The target is L-ectoine synthase from Streptosporangiaceae: MIFRDIADILHTERDVHHEYYRSTRLLLAEDGAGVGLTDTTLNPGTKAAYGYPDRTEIAYCLSGAATAVDLETGEEHAVGPGVLWVAPPGSRFTLAVTEPTRLICVFDPPIEGTGDRRTGPVRR

The starting nanobody, numbered sequentially along its chain: QVQLQESGGGLEQAGDSLRLSCAASGLTLSRYDMGWFRQAPGKEREFVAYIQSFDGSTYYTNSVKGRFTISRDNAKNTVYLQMNSLKPEDTAVYYCARAEAWFPTSPPADFAYWGQGTQVTVSS

Modelled complex:
């Protein structure tokens, strides 16, 4: 059984800070749960493109407000509490964030770990 | 087979400029976000610069803002790091890598296909 409290990973390498967001990485590939999981807050007043070329992201909004735009179709979707979306591999979208927006994000395959994996694979 | 190869490193004096190149084979760089990292002796690999494939947006770690510029030449399938106003603390092995995401990110675990690196040494 994996048991992890977010309070124990704040201010560690699993707590990623960026100008546009804060992402606390509760599950990584090294944890062996079969998926990645983050608790991510998007900063208000930001607009950025998101997506993954090679993984599915499932995002579930706990709080906040944003507008998602699918860059392939141009479709707009309101993001607020209780809204879920799935971005399959190769999906690109923008999020224009009006209130601090907290998401639970699940990734398949999981996001890779840190530390011993920081050199990554080298292909020749 | 995917391969990234850094070049252009060398021995410089403080205040000098240097341009690093990252040439790709087996990978179309224009489709992916790309990053530069560096690793000083006895330190962990740290994020330096990021370029988004969607619109060419860039971001940098604070210590290099205003001095370093990431760019790409899609026709040459090459990413560059222009390093101006070099300081002794810029001494490191520099690596390029393909981001596994289509948004600005900095943990090394979010990158793959690391090159062998190129040494930059800046003397006072």
């Amino acid at each position: 059984m994996i048991f992890r409290d977010i309070a124990d990973i704040l201010h560690t390498e699993r707590d990623v800070h960026h100008e546009y967001y804060r992402s606390t990485r509760l599950l990584l590939a090294e944890d062996g749960a079969g998926v990645g999981l983050t608790d991510t807050t998007l900063n208000p007043g930001t607009k950025a493109a998101y997506g993954y070329p090679d993984r599915t992201e499932i995002a579930y909004c706990l709080s906040g407000a944003a507008t998602a735009v699918d860059l392939e179709t141009g479709e707009e979707h309101a993001v607020g509490p209780g809204v879920l979306w799935v971005a399959p591999p190769g999906s690109r979208f923008t999020l224009a964030v009006t209130e601090p927006t907290r998401l639970i994000c699940v990734f398949d395959p999981p996001i890779e770990g840190t530390g011993d994996r920081r050199t990554g694979p080298v292909r020749r | 087979q995917v391969q990234l190869q850094e070049s252009g490193g060398g021995l410089e004096q403080a205040g000098d400029s240097l341009r690093l190149s990252c040439a790709a084979s087996g990978l179309t760089l224009s489709r992916y976000d790309m990053g530069w990292f560096r690793q000083a002796p006895g330190k962990e690999r740290e994020f330096v610069a990021y370029i988004q494939s969607f619109d060419g947006s860039t971001y940098y770690t604070n210590s290099v803002k205003g001095r370093f510029t990431i760019s790409r030449d899609n026709a040459k399938n090459t990413v560059y790091l222009q390093m101006n106003s070099l300081k002794p603390e810029d001494t490191a092995v520099y690596y390029c890598a393909r981001a596994e995401a289509w948004f600005p990110t900095s943990p090394p675990a979010d990158f793959a296909y690391w090159g062998q690196g190129t040494q930059v040494t800046v003397s006072s």

All structures and outcomes here come from computation, not from experiment.

Round 1 makes A101G/W102Y in the binder's CDR3, and the predicted complex strengthens. Y102 keeps tryptophan's backbone hydrogen bond to target G51 and its packing against G51, P53, G90 and R92, and adds Y52. G101 only grazes the target, where alanine rested against Y52. The pose shifts: binder E100 gains target Y52 and I111, while binder F103 trades Y52 for H18. The smaller residues may let the loop settle differently, and both are carried forward.

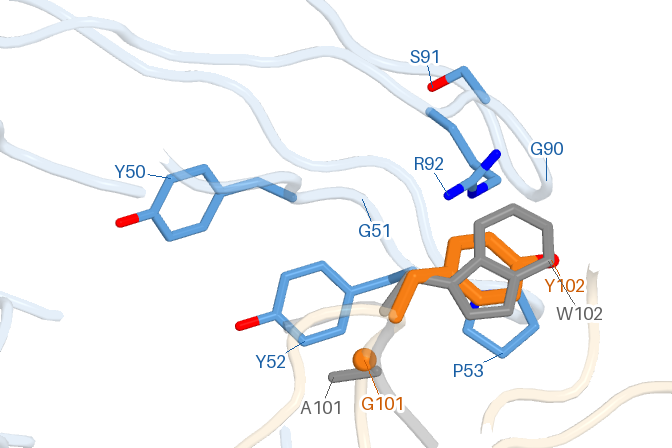
W102Y and A101G beside target G51, Y52, P53 and R92, with old side chains gray, new ones orange and target residues blue. In every panel, a dashed line is a polar contact in that particular model; only those that persist from model to model count as bonds in the text.

Round 2 tries Y102R/F103L, and the modelled interaction is greatly weakened. No reliable pose emerges, so the new contacts are unknown. Two aromatic CDR3 rings go at once: Y102 from the target's G51–P53 loop, and F103 from among target H18, Y20, Y21, A48 and Y50. A flexible, charged arginine may be a poor substitute for tyrosine's flat face.

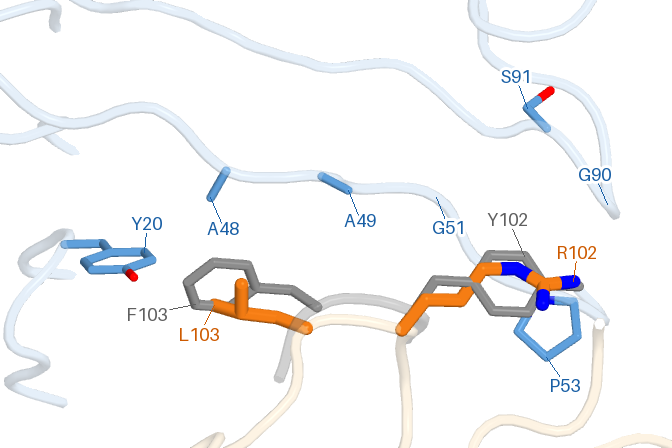
Y102R and F103L near target Y20, A48, G51 and P53.

Given Y32F/E100V/P104V/Y113R in round 3, the model expects much diminished binding and cannot place the nanobody with confidence. In CDR1, phenylalanine lacks the hydroxyl that could form Y32's hydrogen bond to target D54. In CDR3, valine cannot reproduce E100's salt bridge to target R55, while P104 and Y113 made only faint contact. The polar losses are plausible causes, but neither is isolated.

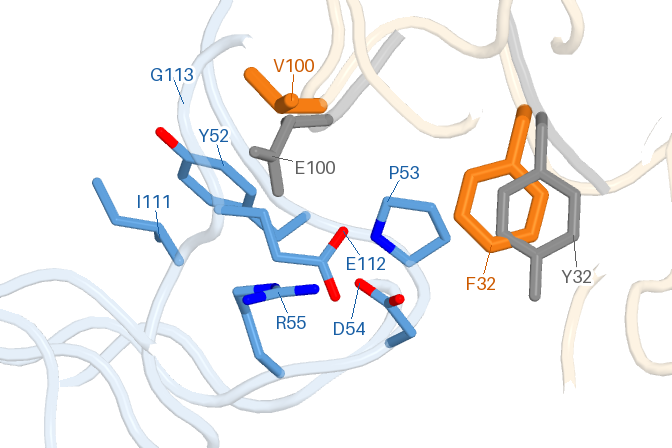
E100V and Y32F with target P53, D54, R55 and E112.

Round 4's T105N/Y113H variant is expected to bind far worse, with no dependable pose. Both positions lie in CDR3, where T105 merely brushed target H18 and Y21, and Y113 target E112. Such light contacts do not explain so large a drop.

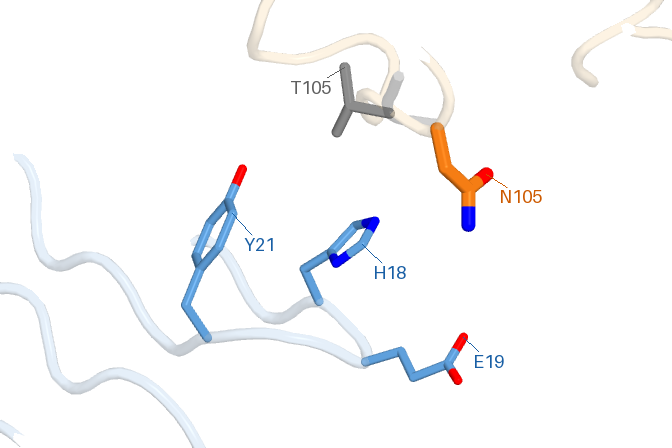
T105N beside target H18, E19 and Y21.

In round 5, grafting Y102L/F103A onto the running best is predicted to loosen its grip sharply, leaving the binding mode unresolved. The two CDR3 rings give way to smaller aliphatic groups. Leucine is hydrophobic, but it may not cover target G51 and P53 as a ring does, and alanine offers little to the target tyrosines around position 103.

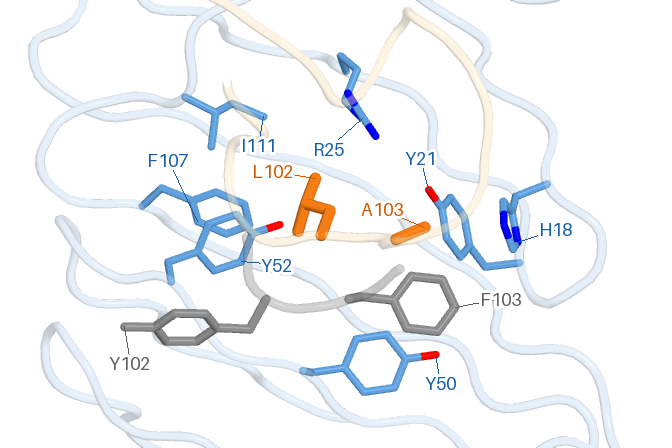
Y102L and F103A, laid onto the earlier pose, with target H18, Y21, Y50 and Y52.

Round 6's F103G/P107V substitutions in CDR3 enhance predicted affinity. G103 gives up all of phenylalanine's packing and only skims target A49. V107 lies against target V16 and H18, as proline did, and binder framework residue W114 gains a hydrogen bond to the backbone of target G115. Glycine and the loss of a proline may free the loop to fit better. The F103 ring is dispensable here, which points suspicion at position 102 in rounds 2 and 5. Both mutations join the running best.

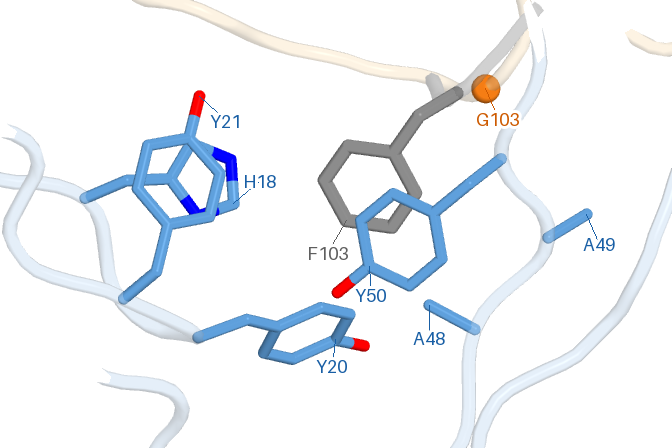
F103G among target H18, Y20, Y21, A49 and Y50.

Round 7 brings R31I/E100F/Y102E/V107H, and the predicted complex weakens so much that no pose is trustworthy. Isoleucine cannot keep the salt bridge from CDR1's R31 to target D54, nor phenylalanine the one from E100 to target R55. Position 102 swaps its ring for a negative charge, and 107 puts a bulkier, polar group where valine met target V16 and H18. Any of these could contribute.

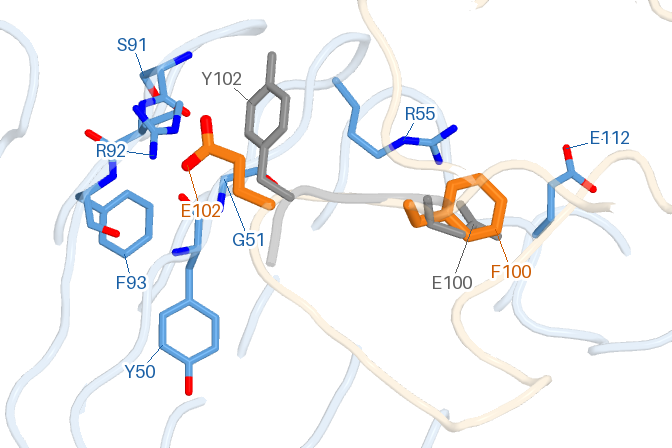
Y102E and E100F, laid onto the earlier pose, near target G51, R55, R92 and E112.

In round 8's Y102K/F111L variant, the computed interaction is much weaker and its geometry uncertain. F111, in CDR3, scarcely reached target G115, whereas Y102 was broadly engaged. Replacing that ring with lysine, which also puts a positive charge near target R92, is the more obvious suspect, though F111 may help to support the loop.

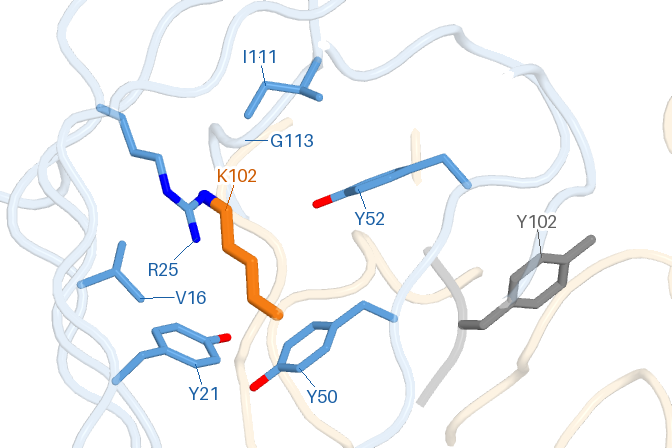
Y102K, laid onto the earlier pose, with target Y21, Y50, Y52 and I111.

With R31K/Y102F/P108L/F111V in round 9, the model expects far poorer binding and finds no convincing placement. Lysine keeps the charge that R31 offered target D54, and phenylalanine keeps the ring at 102, so both look conservative. P108 and F111 had only glancing contact with target G115. The missing hydroxyl or a reshaped CDR3 could matter, but the contacts do not settle it.

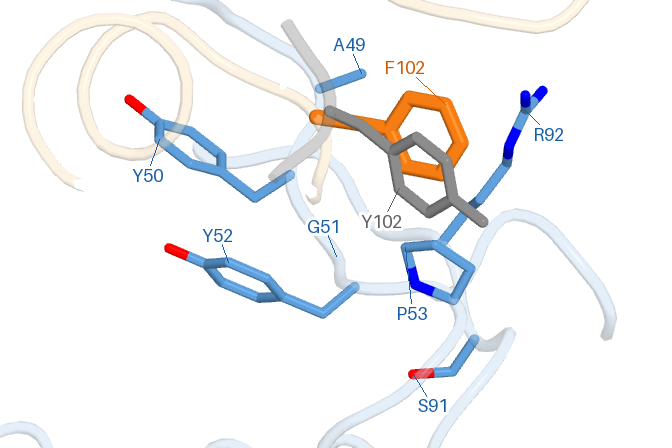
Y102F beside target G51, Y52, P53 and R92.

The V107I/A109S variant of round 10 is predicted to bind worse. I107 meets target V16 and H18 just as valine did. The visible change is further along CDR3: A109 rested on target V16 and hydrogen-bonded through its backbone to target R25, while S109 does neither and lies against target G113. A small nonpolar group may seat this stretch better, although the larger isoleucine could also displace it.

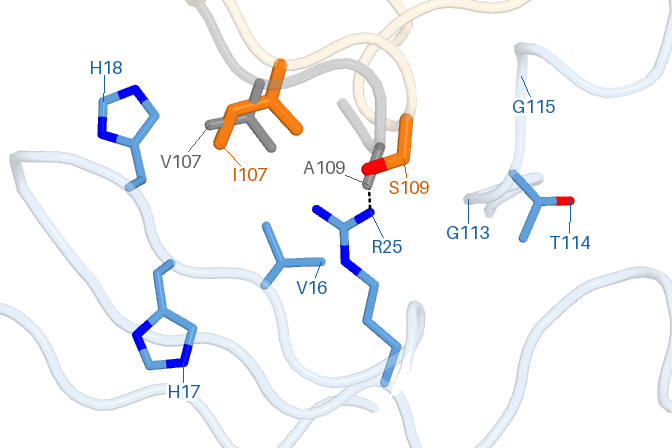
A109S and V107I with target V16, H18, R25 and G113.

Round 11 grafts R31S/Y102Q/G103S/F111L onto the running best, and its predicted grip loosens severely, with no clear pose. Serine at 31 gives up the salt bridge to target D54, and glutamine at 102 offers polarity without a ring. G103S restricts the backbone near target A49, and F111L again removes a CDR3 aromatic. Their separate effects are unknown.

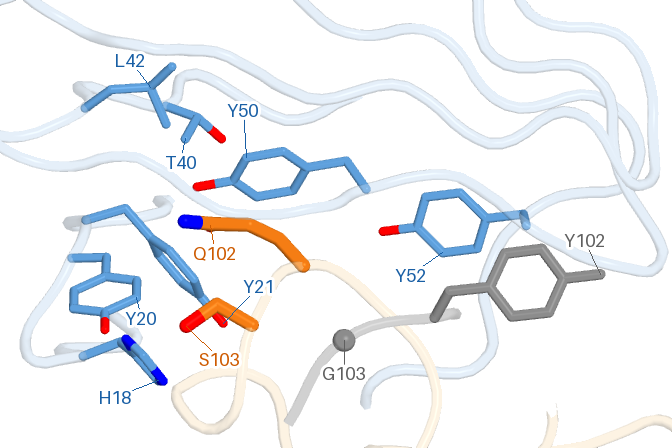
Y102Q and G103S, laid onto the earlier pose, near target H18, Y21, Y50 and Y52.

In round 12, the CDR3 substitutions T105V/A112G reduce predicted affinity. V105 still grazes target H18 but no longer Y21, and G112 lacks the methyl group that sat against target E112. Binder G103 and P104 gain backbone hydrogen bonds to target A49 and H18 respectively, and P104 also leans on H18. These gains apparently do not offset the lost packing or glycine's extra flexibility.

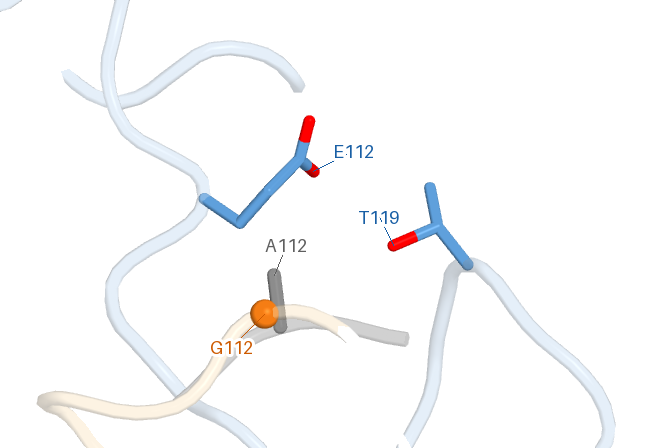
A112G with target E112 and T119.

Owing to Y32F/F54Y/G101A/Y102R in round 13, the modelled complex weakens drastically and cannot be positioned reliably. Y32 loses its hydroxyl beside target D54, and CDR2's F54, which lay against target R92, gains one. Alanine returns at 101, and arginine replaces the ring at 102. All four lie along the target's G51–D54 loop or R92, so that patch may be disturbed from several sides.

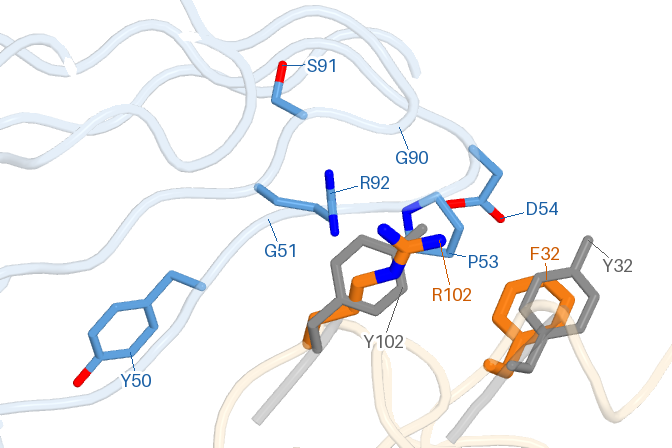
Y102R and Y32F beside target G51, P53, D54 and R92.

In the R31T/E100Q/P108A/F111Y variant of round 14, the predicted interaction is strengthened. T31 gives up the salt bridge to target D54 and just brushes P53. Q100 keeps its packing and hydrogen bond with target E112, but loses the R55 salt bridge and contacts with Y52, I111 and G113. A108 and Y111 make no lasting contact, and binder W114 loses its bond to target G115.

These losses do not explain the gain, though a neutral amide may sit more comfortably than glutamate beside the acidic E112. Neither salt bridge is essential in this combination, which cautions against blaming their loss in earlier rounds. All four mutations are kept.

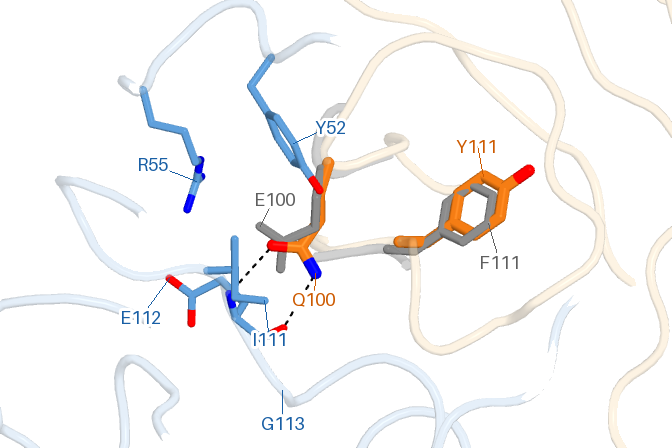
E100Q and F111Y with target Y52, R55, I111 and E112.

Given S106G/Y111T in round 15, the model expects greatly diminished binding and yields no credible pose. Neither CDR3 residue was in steady contact with the target, so any effect is probably indirect. Removing the ring at 111 or loosening the backbone at 106 may upset the loop's shape.

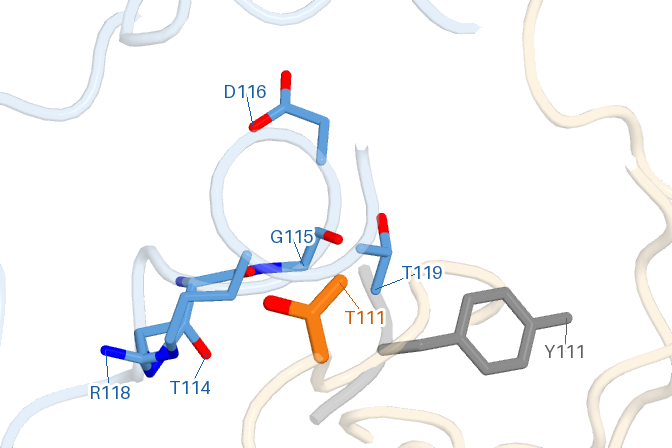
Y111T, laid onto the earlier pose, near target G115, D116, R118 and T119.

The best design overall is that of round 14, carrying R31T/E100Q/A101G/W102Y/F103G/P107V/P108A/F111Y. It is predicted to bind far better than the starting nanobody, with moderate confidence in its interface.

Its sequence: QVQLQESGGGLEQAGDSLRLSCAASGLTLSTYDMGWFRQAPGKEREFVAYIQSFDGSTYYTNSVKGRFTISRDNAKNTVYLQMNSLKPEDTAVYYCARAQGYGPTSVAADYAYWGQGTQVTVSS

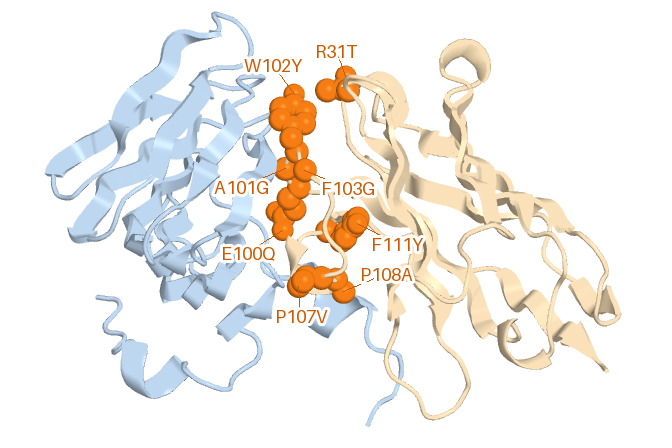
The whole final complex, with the target pale blue, the binder pale orange and side chains that differ from the start as orange spheres.

The predictions favor a binder that covers the target's G51–P53 loop, G90 and R92 with tyrosine at 102, backed by a backbone hydrogen bond to G51. Binder Y32 lies against target P53 and D54, and F54 against R92. Binder R98 pairs with target D54, despite the like charge of R55 nearby, and binder D110 pairs with target R25 and hydrogen-bonds to Y21. Neither R98 nor D110 was varied.

Elsewhere, modest side chains are favored: glutamine at 100 and alanine at 112 against target E112, glycines at 101 and 103, valine at 107 against target H18, and alanine at 109 by target V16 and R25. Framework residues R45 and W114 rest on target T119.

The predictions argue against replacing Y102, removing the hydroxyl of Y32, or losing the aromatic ring at 111, even though it hardly meets the target. Changes at 105, 109, 112 and 113 also appear only in poorer designs. Every mutation came with others, so these preferences rest on combinations and are not established for any single position.